User: A phenylalanine stands on a helix at this site, with leucines and arginines further along. The target is a DUF3562 domain-containing protein from Mycobacteriaceae.

Target: MASLSEQAAIEQVKNRLSSTYTDIPPERIQSAMRSAQTRFEHSKIRDFVPLLVERRVRADLANS

Starting minibinder: SFKIAKKVIKKLEKLLKILKKMYKKSPTKIMSEMVEQASELLDIFKELVAEEDEEAEDYGKKMDKYLKLLFSAKSAEELMNLFSDIFGVHQ

Folding the sequences together gives this model.
Amino acid sequence: MASLSEQAAIEQVKNRLSSTYTDIPPERIQSAMRSAQTRFEHSKIRDFVPLLVERRVRADLANS
Amino acid sequence: SFKIAKKVIKKLEKLLKILKKMYKKSPTKIMSEMVEQASELLDIFKELVAEEDEEAEDYGKKMDKYLKLLFSAKSAEELMNLFSDIFGVHQ
Repeated sequence: MASLSEQAAIEQVKNRLSSTYTDIPPERIQSAMRSAQTRFEHSKIRDFVPLLVERRVRADLANS
Repeated sequence: SFKIAKKVIKKLEKLLKILKKMYKKSPTKIMSEMVEQASELLDIFKELVAEEDEEAEDYGKKMDKYLKLLFSAKSAEELMNLFSDIFGVHQ
């Protein structure tokens, strides 16, 4: 289960991506975020998960 | 300013060189993913410093702790195991 601190950081990532990619549907952004979060779901060290998620989603959205 | 984050960048560059050498000797999917992950982390810290992100030093302190653990490894196998544990690289 993600910590409250991690959950808040993930929400900020979503808000930044929505502000950056204003022409991409919010559900597309949410789907890309879920996919990226799943990749790190079992990582024991959580400190960098929001940064890694954001970078992977930006790459995913740029390929769309 | 950004003394710790800049030190982390240098250490990540060293780690990436080590992982690339290991990949050259054993070009497995998991080694490829470790090289990619280390490269991604290096880019993240370069971006944090370049953008003068106010949290760069806090992330740097956390990363430096993990890098010290990684550099304490006594074998390639131990390094791979520690990297997998820390950054979640899986087959």

How are mutations judged?

Advisor: Each design is compared with the parent, the best binder so far. All structures and binding effects are predictions, and none of these binders has been made or tested.

User: Binder E36, on helix 2, grazes target R56, while M63, on helix 3, rests against target F48. What do E36I and M63Q do together?

Advisor: The design ranks worse and is dropped. It has no reliable pose to inspect. Polar glutamine may suit the aromatic ring less than methionine does, but the two mutations cannot be separated.

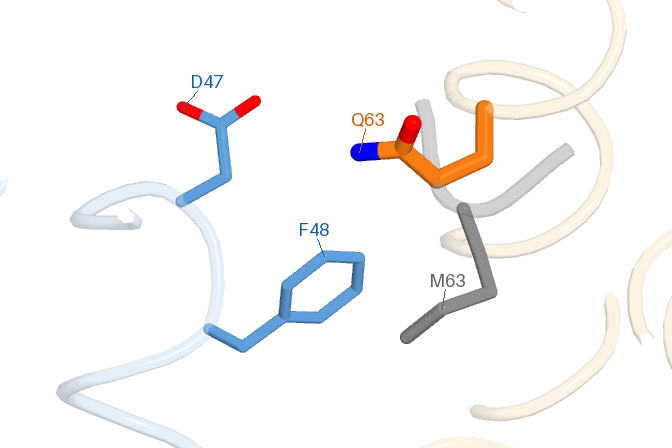
M63Q beside target D47 and F48, with the old side chain gray, the new one orange and target residues blue. Only one of the repeated predictions is pictured each time, with dashes for its possible hydrogen bonds; only those that persist from model to model count as bonds in the text.

User: What about Q37T? This helix 2 glutamine only brushes target R39, F40 and L52.

Advisor: It is predicted to strengthen binding, and this design becomes the parent. T37 hydrogen-bonds to target R56, and binder E33 gains salt bridges to target R39 and R56. The shorter side chain may let those arginines approach E33.

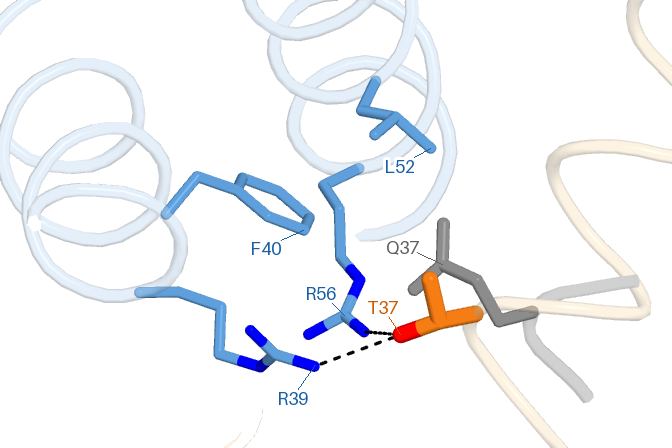
Q37T with target R39, F40, L52 and R56.

User: E33 now pairs with both arginines, and E36, a turn along helix 2, with target R56. How do E33Q and E36A fare?

Advisor: They score far below the parent, and the binder cannot be placed with confidence. Removing two negative charges facing arginines is the likely cause, though each one's share is unknown.

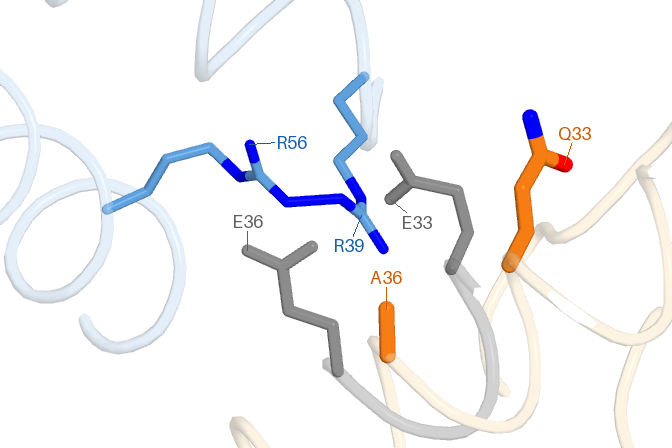
E33Q and E36A with target R39 and R56.

User: On the same helix, E40 lies against target R55 and forms a salt bridge with R56. And E40Q?

Advisor: Binding is predicted to weaken. Q40 only skims target L52, R55 and R56. Binder T37 also loses its hydrogen bond, D43 its packing on target R55, and H90 its contact with target H42. Glutamine is about the size of glutamate, so charge probably matters here.

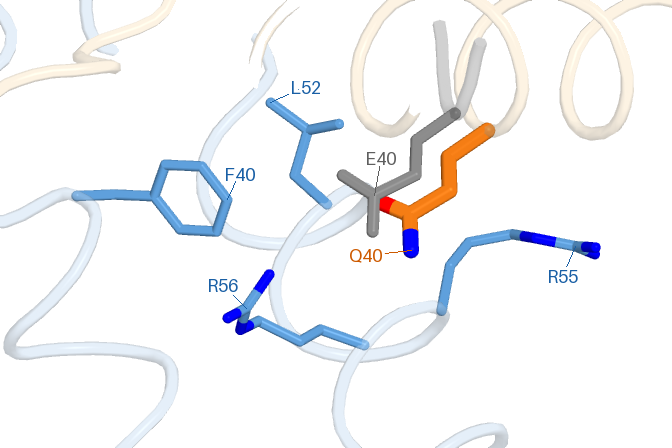
E40Q with target F40, L52, R55 and R56.

User: D85, on helix 4, touches target K44, and their backbones share a hydrogen bond. What happens with D85T?

Advisor: It ranks about level, so the parent stays. Threonine keeps both contacts, plausibly because a backbone bond needs no particular side chain. Binder T37's bond to target R56 disappears, suggesting that this bond is dispensable.

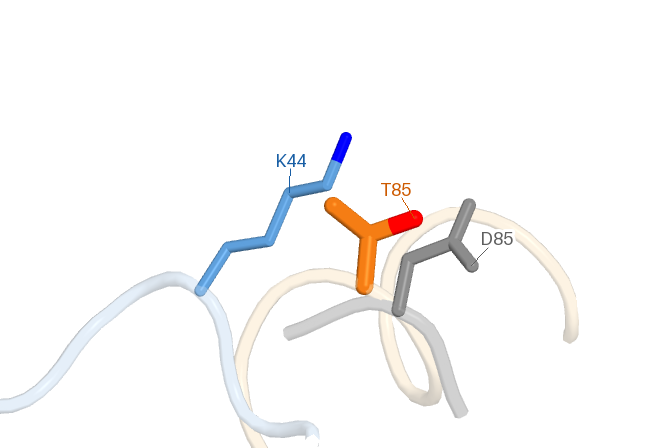
D85T beside target K44.

User: Its neighbor I86 sits against target I45 and makes backbone hydrogen bonds with S43 and I45. What does I86L do?

Advisor: This design is predicted to bind much more tightly and takes over as parent. L86 keeps those contacts and adds a backbone bond to target K44. Leucine branches farther from the backbone than isoleucine, which may let the two main chains fit together better.

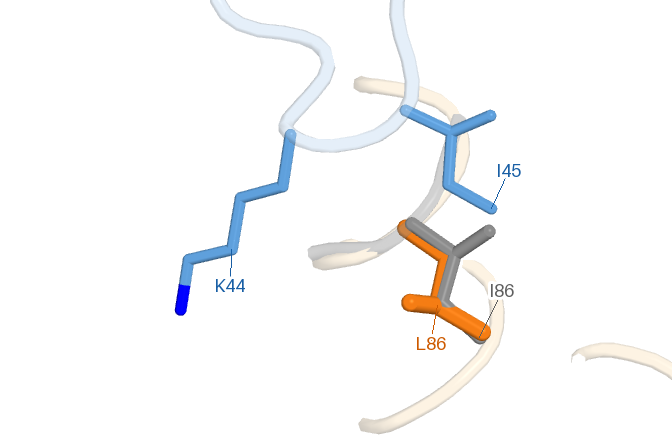
I86L with target K44 and I45.

User: Neither M34 on helix 2 nor H90 in the binder's tail has a steady target contact in this parent. What about M34I with H90P?

Advisor: The pair ranks better, and both are carried forward. P90 settles against target R39, while I34 still has no lasting contact. Proline may stiffen the tail, but an effect of I34 within the binder could also contribute.

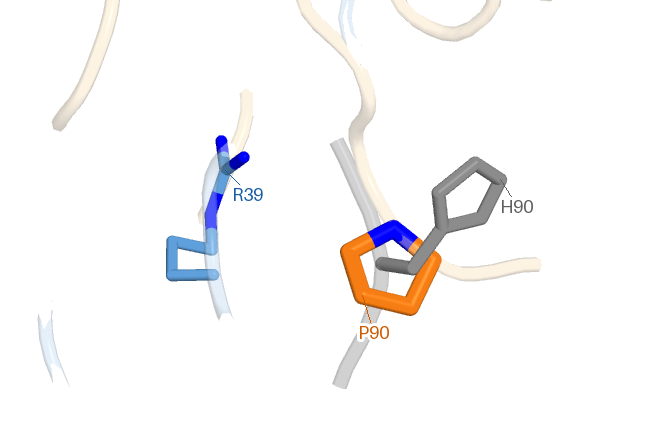
H90P beside target R39.

User: Y59, on helix 3, covers target F48 and L51. How does Y59Q compare?

Advisor: It scores below the parent. Q59 still reaches F48 but loses L51, and a hydrogen bond gained between binder Y66 and target D47 does not compensate. The broad ring probably covers this hydrophobic patch better than an amide can.

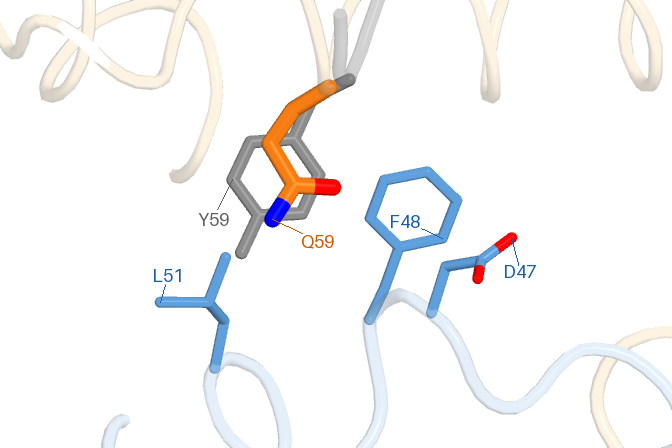
Y59Q with target D47, F48 and L51.

User: In the tail, the backbone of G88 hydrogen-bonds to target R39. What comes of G88K?

Advisor: Much weaker binding is predicted. K88 leans on target H42 and S43, and the backbone bonds from binder positions 87 and 88 to R39 vanish. Binder E33 loses its salt bridge to target R56, and E40 its packing there. Adding a side chain may disturb a turn that glycine accommodates.

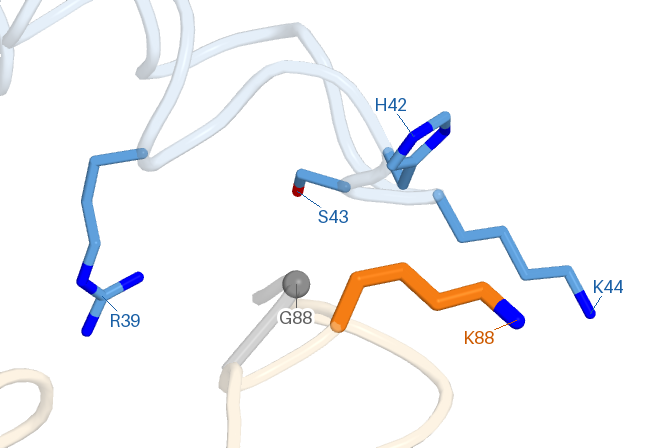
G88K with target R39, H42, S43 and K44.

User: Binder E47, on helix 2, forms a salt bridge with target R55, while loop residue E54 has no regular target partner. And E47D with E54K?

Advisor: The ranking hardly moves, and neither is kept. The shorter aspartate still pairs with R55, and K54 makes no steady contact, so the interface charges are probably little disturbed.

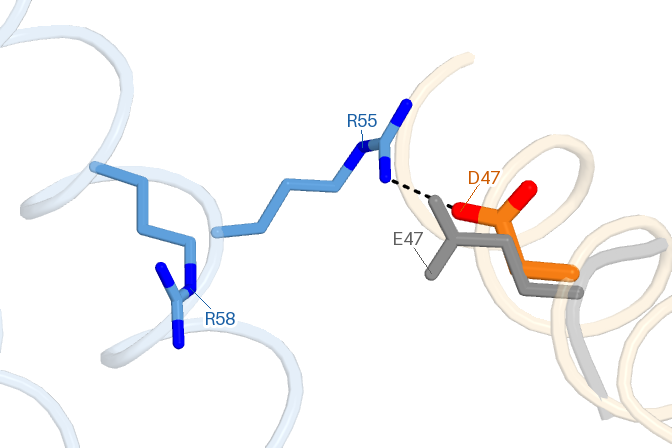
E47D with target R55 and R58.

User: D43, a turn earlier, also lies against target R55 and pairs with its charge. What does D43N change?

Advisor: The design scores about the same, leaving the parent in place. N43 makes only glancing contact with R55. The lost salt bridge may be redundant, since binder E47 can pair with that arginine.

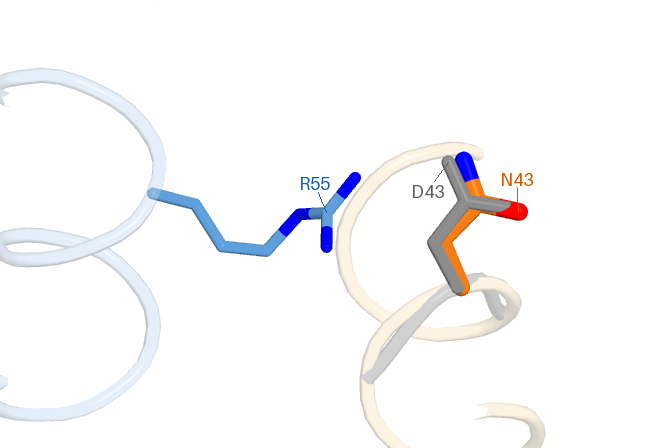
D43N beside target R55.

User: E36 has a salt bridge to target R56. How about E36F alone?

Advisor: It roughly ties with the parent and is not adopted. F36 lies against R56, while binder T37 gains a hydrogen bond to R56, Y66 one to target D47, and E40 a contact with target L52. These may offset the lost charge. Alternatively, E36 may matter little, with the earlier losses owing more to M63Q and E33Q.

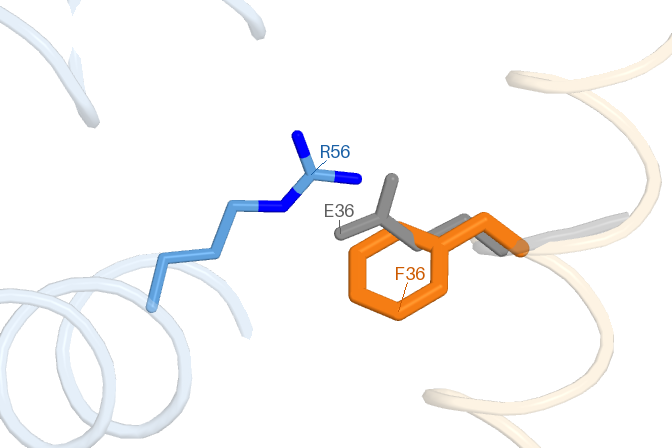
E36F beside target R56.

User: L41, on helix 2, contacts target F48 and L52. F87, on helix 4, touches target I45 and bonds through its backbone to R39. What about L41Y plus F87Y?

Advisor: Together they rank far worse. Both tyrosines keep the hydrophobic contacts, but position 87 loses its backbone bond. At target R56, binder E33's salt bridge and E40's packing go too. Extra bulk or poorly accommodated hydroxyls may shift the binder, and either mutation could be responsible.

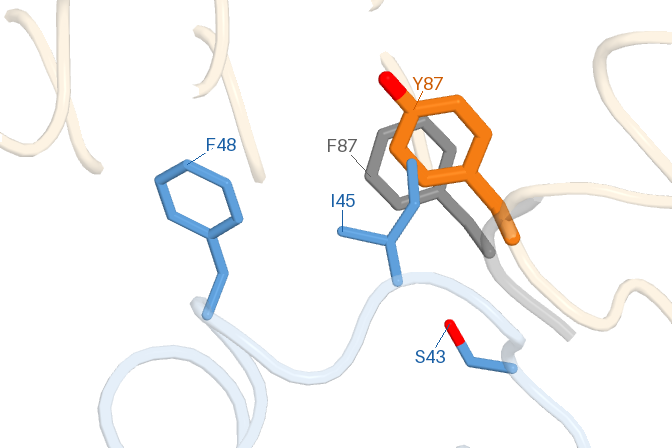
F87Y with target S43, I45 and F48.

User: Binder I44, on helix 2, nestles against target L51 and L52, and V89 in the tail just brushes target R39. How do I44Y and V89L do?

Advisor: They are predicted to weaken binding greatly. Y44 meets target F48 and L51 but leaves L52, and L89 grazes target R39 and F40. Binder F87 and G88 lose their backbone bonds to R39, and D43 its packing on target R55. Tyrosine may be too large here, though V89L could also unsettle the tail.

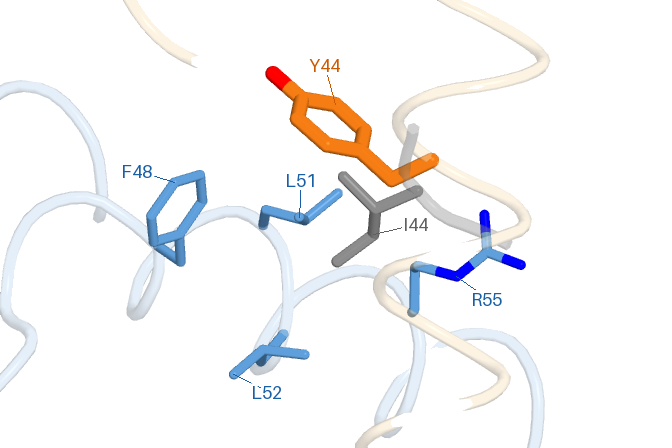
I44Y with target F48, L51, L52 and R55.

User: What if F87, with its contact on target I45 and backbone bond to R39, changes alone, as F87M?

Advisor: Predicted binding is essentially unchanged, and F87 stays. Methionine preserves both interactions, and binder Y66 gains a hydrogen bond to target D47. A nonpolar side chain that fits seems sufficient, with or without a ring.

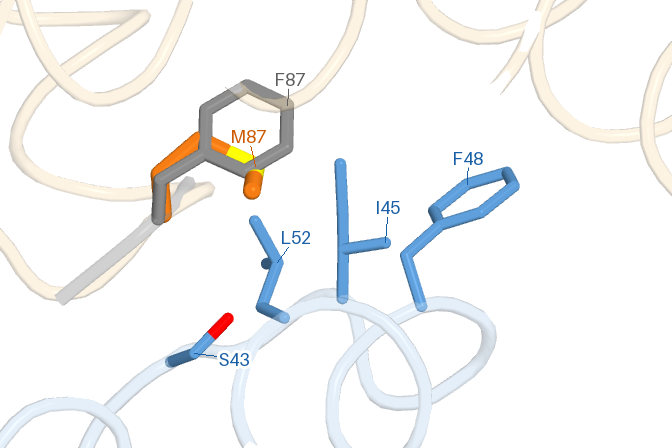
F87M with target S43, I45, F48 and L52.

User: L86 touches target I45 and makes backbone bonds with S43, K44 and I45, while G88 bonds to target R39. What follows from L86E with G88Q?

Advisor: The design ranks worse. E86 loses the S43 bond but keeps the rest, and Q88 retains its R39 bond while touching target H42 and S43. Binder F87's bond to R39 and D85's salt bridge to target K44 are lost. A charge beside hydrophobic I45, a side chain at 88, or both could explain it.

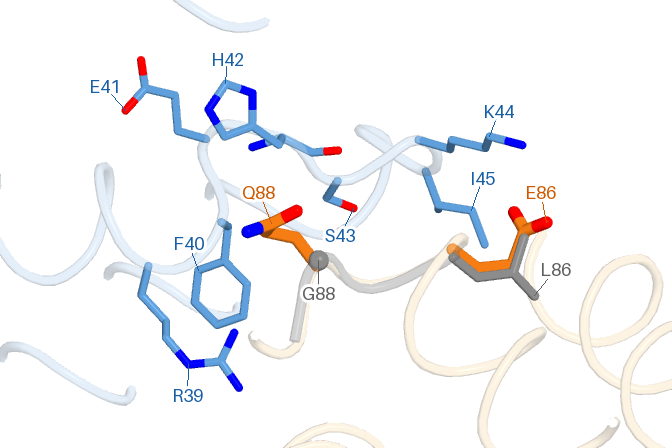
L86E and G88Q with the target stretch from R39 to I45.

User: In this parent, T37 hydrogen-bonds to target R39. What does the reversal T37Q do?

Advisor: It scores far below the parent. Q37 also bonds to R39, but binder E33 loses its salt bridge to target R56, and F87 its backbone bond to R39. Both directions of this swap suggest that compact threonine helps by making room for nearby contacts.

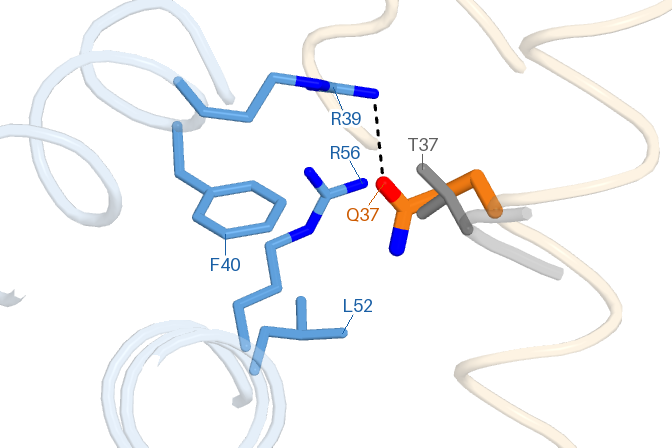
T37Q with target R39, F40, L52 and R56.

User: Which design is best overall?

Advisor: The one carrying M34I, Q37T, I86L and H90P. It ranks far better than the start, and its interface is predicted with confidence.

Final sequence: SFKIAKKVIKKLEKLLKILKKMYKKSPTKIMSEIVETASELLDIFKELVAEEDEEAEDYGKKMDKYLKLLFSAKSAEELMNLFSDLFGVPQ

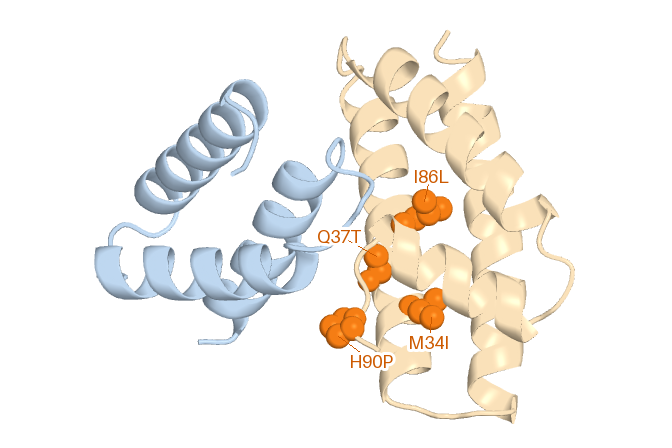
The final complex, with the target pale blue, the binder pale orange and side chains that differ from the start as orange spheres.

User: What does this target want from a binder?

Advisor: The predictions favor hydrophobic cover for target F48, L51 and L52, supplied by binder L41, I44, F45, Y59 and M63. Glutamine at 59 is disfavored. So are glutamine at 63 and tyrosine at 41 or 44, although those appear only in paired mutations.

Opposite target R39 and R56, they favor glutamate at binder position 40 and probably 33, with a compact threonine at 37. Positions 36, 43 and 47 are more forgiving.

Along target R39 to I45, they favor backbone hydrogen bonds, supported by leucine at binder position 86, phenylalanine or methionine at 87 and glycine at 88, perhaps helped by proline at 90. The clearest things to avoid are glutamine at 37 or 40 and a long side chain at 88.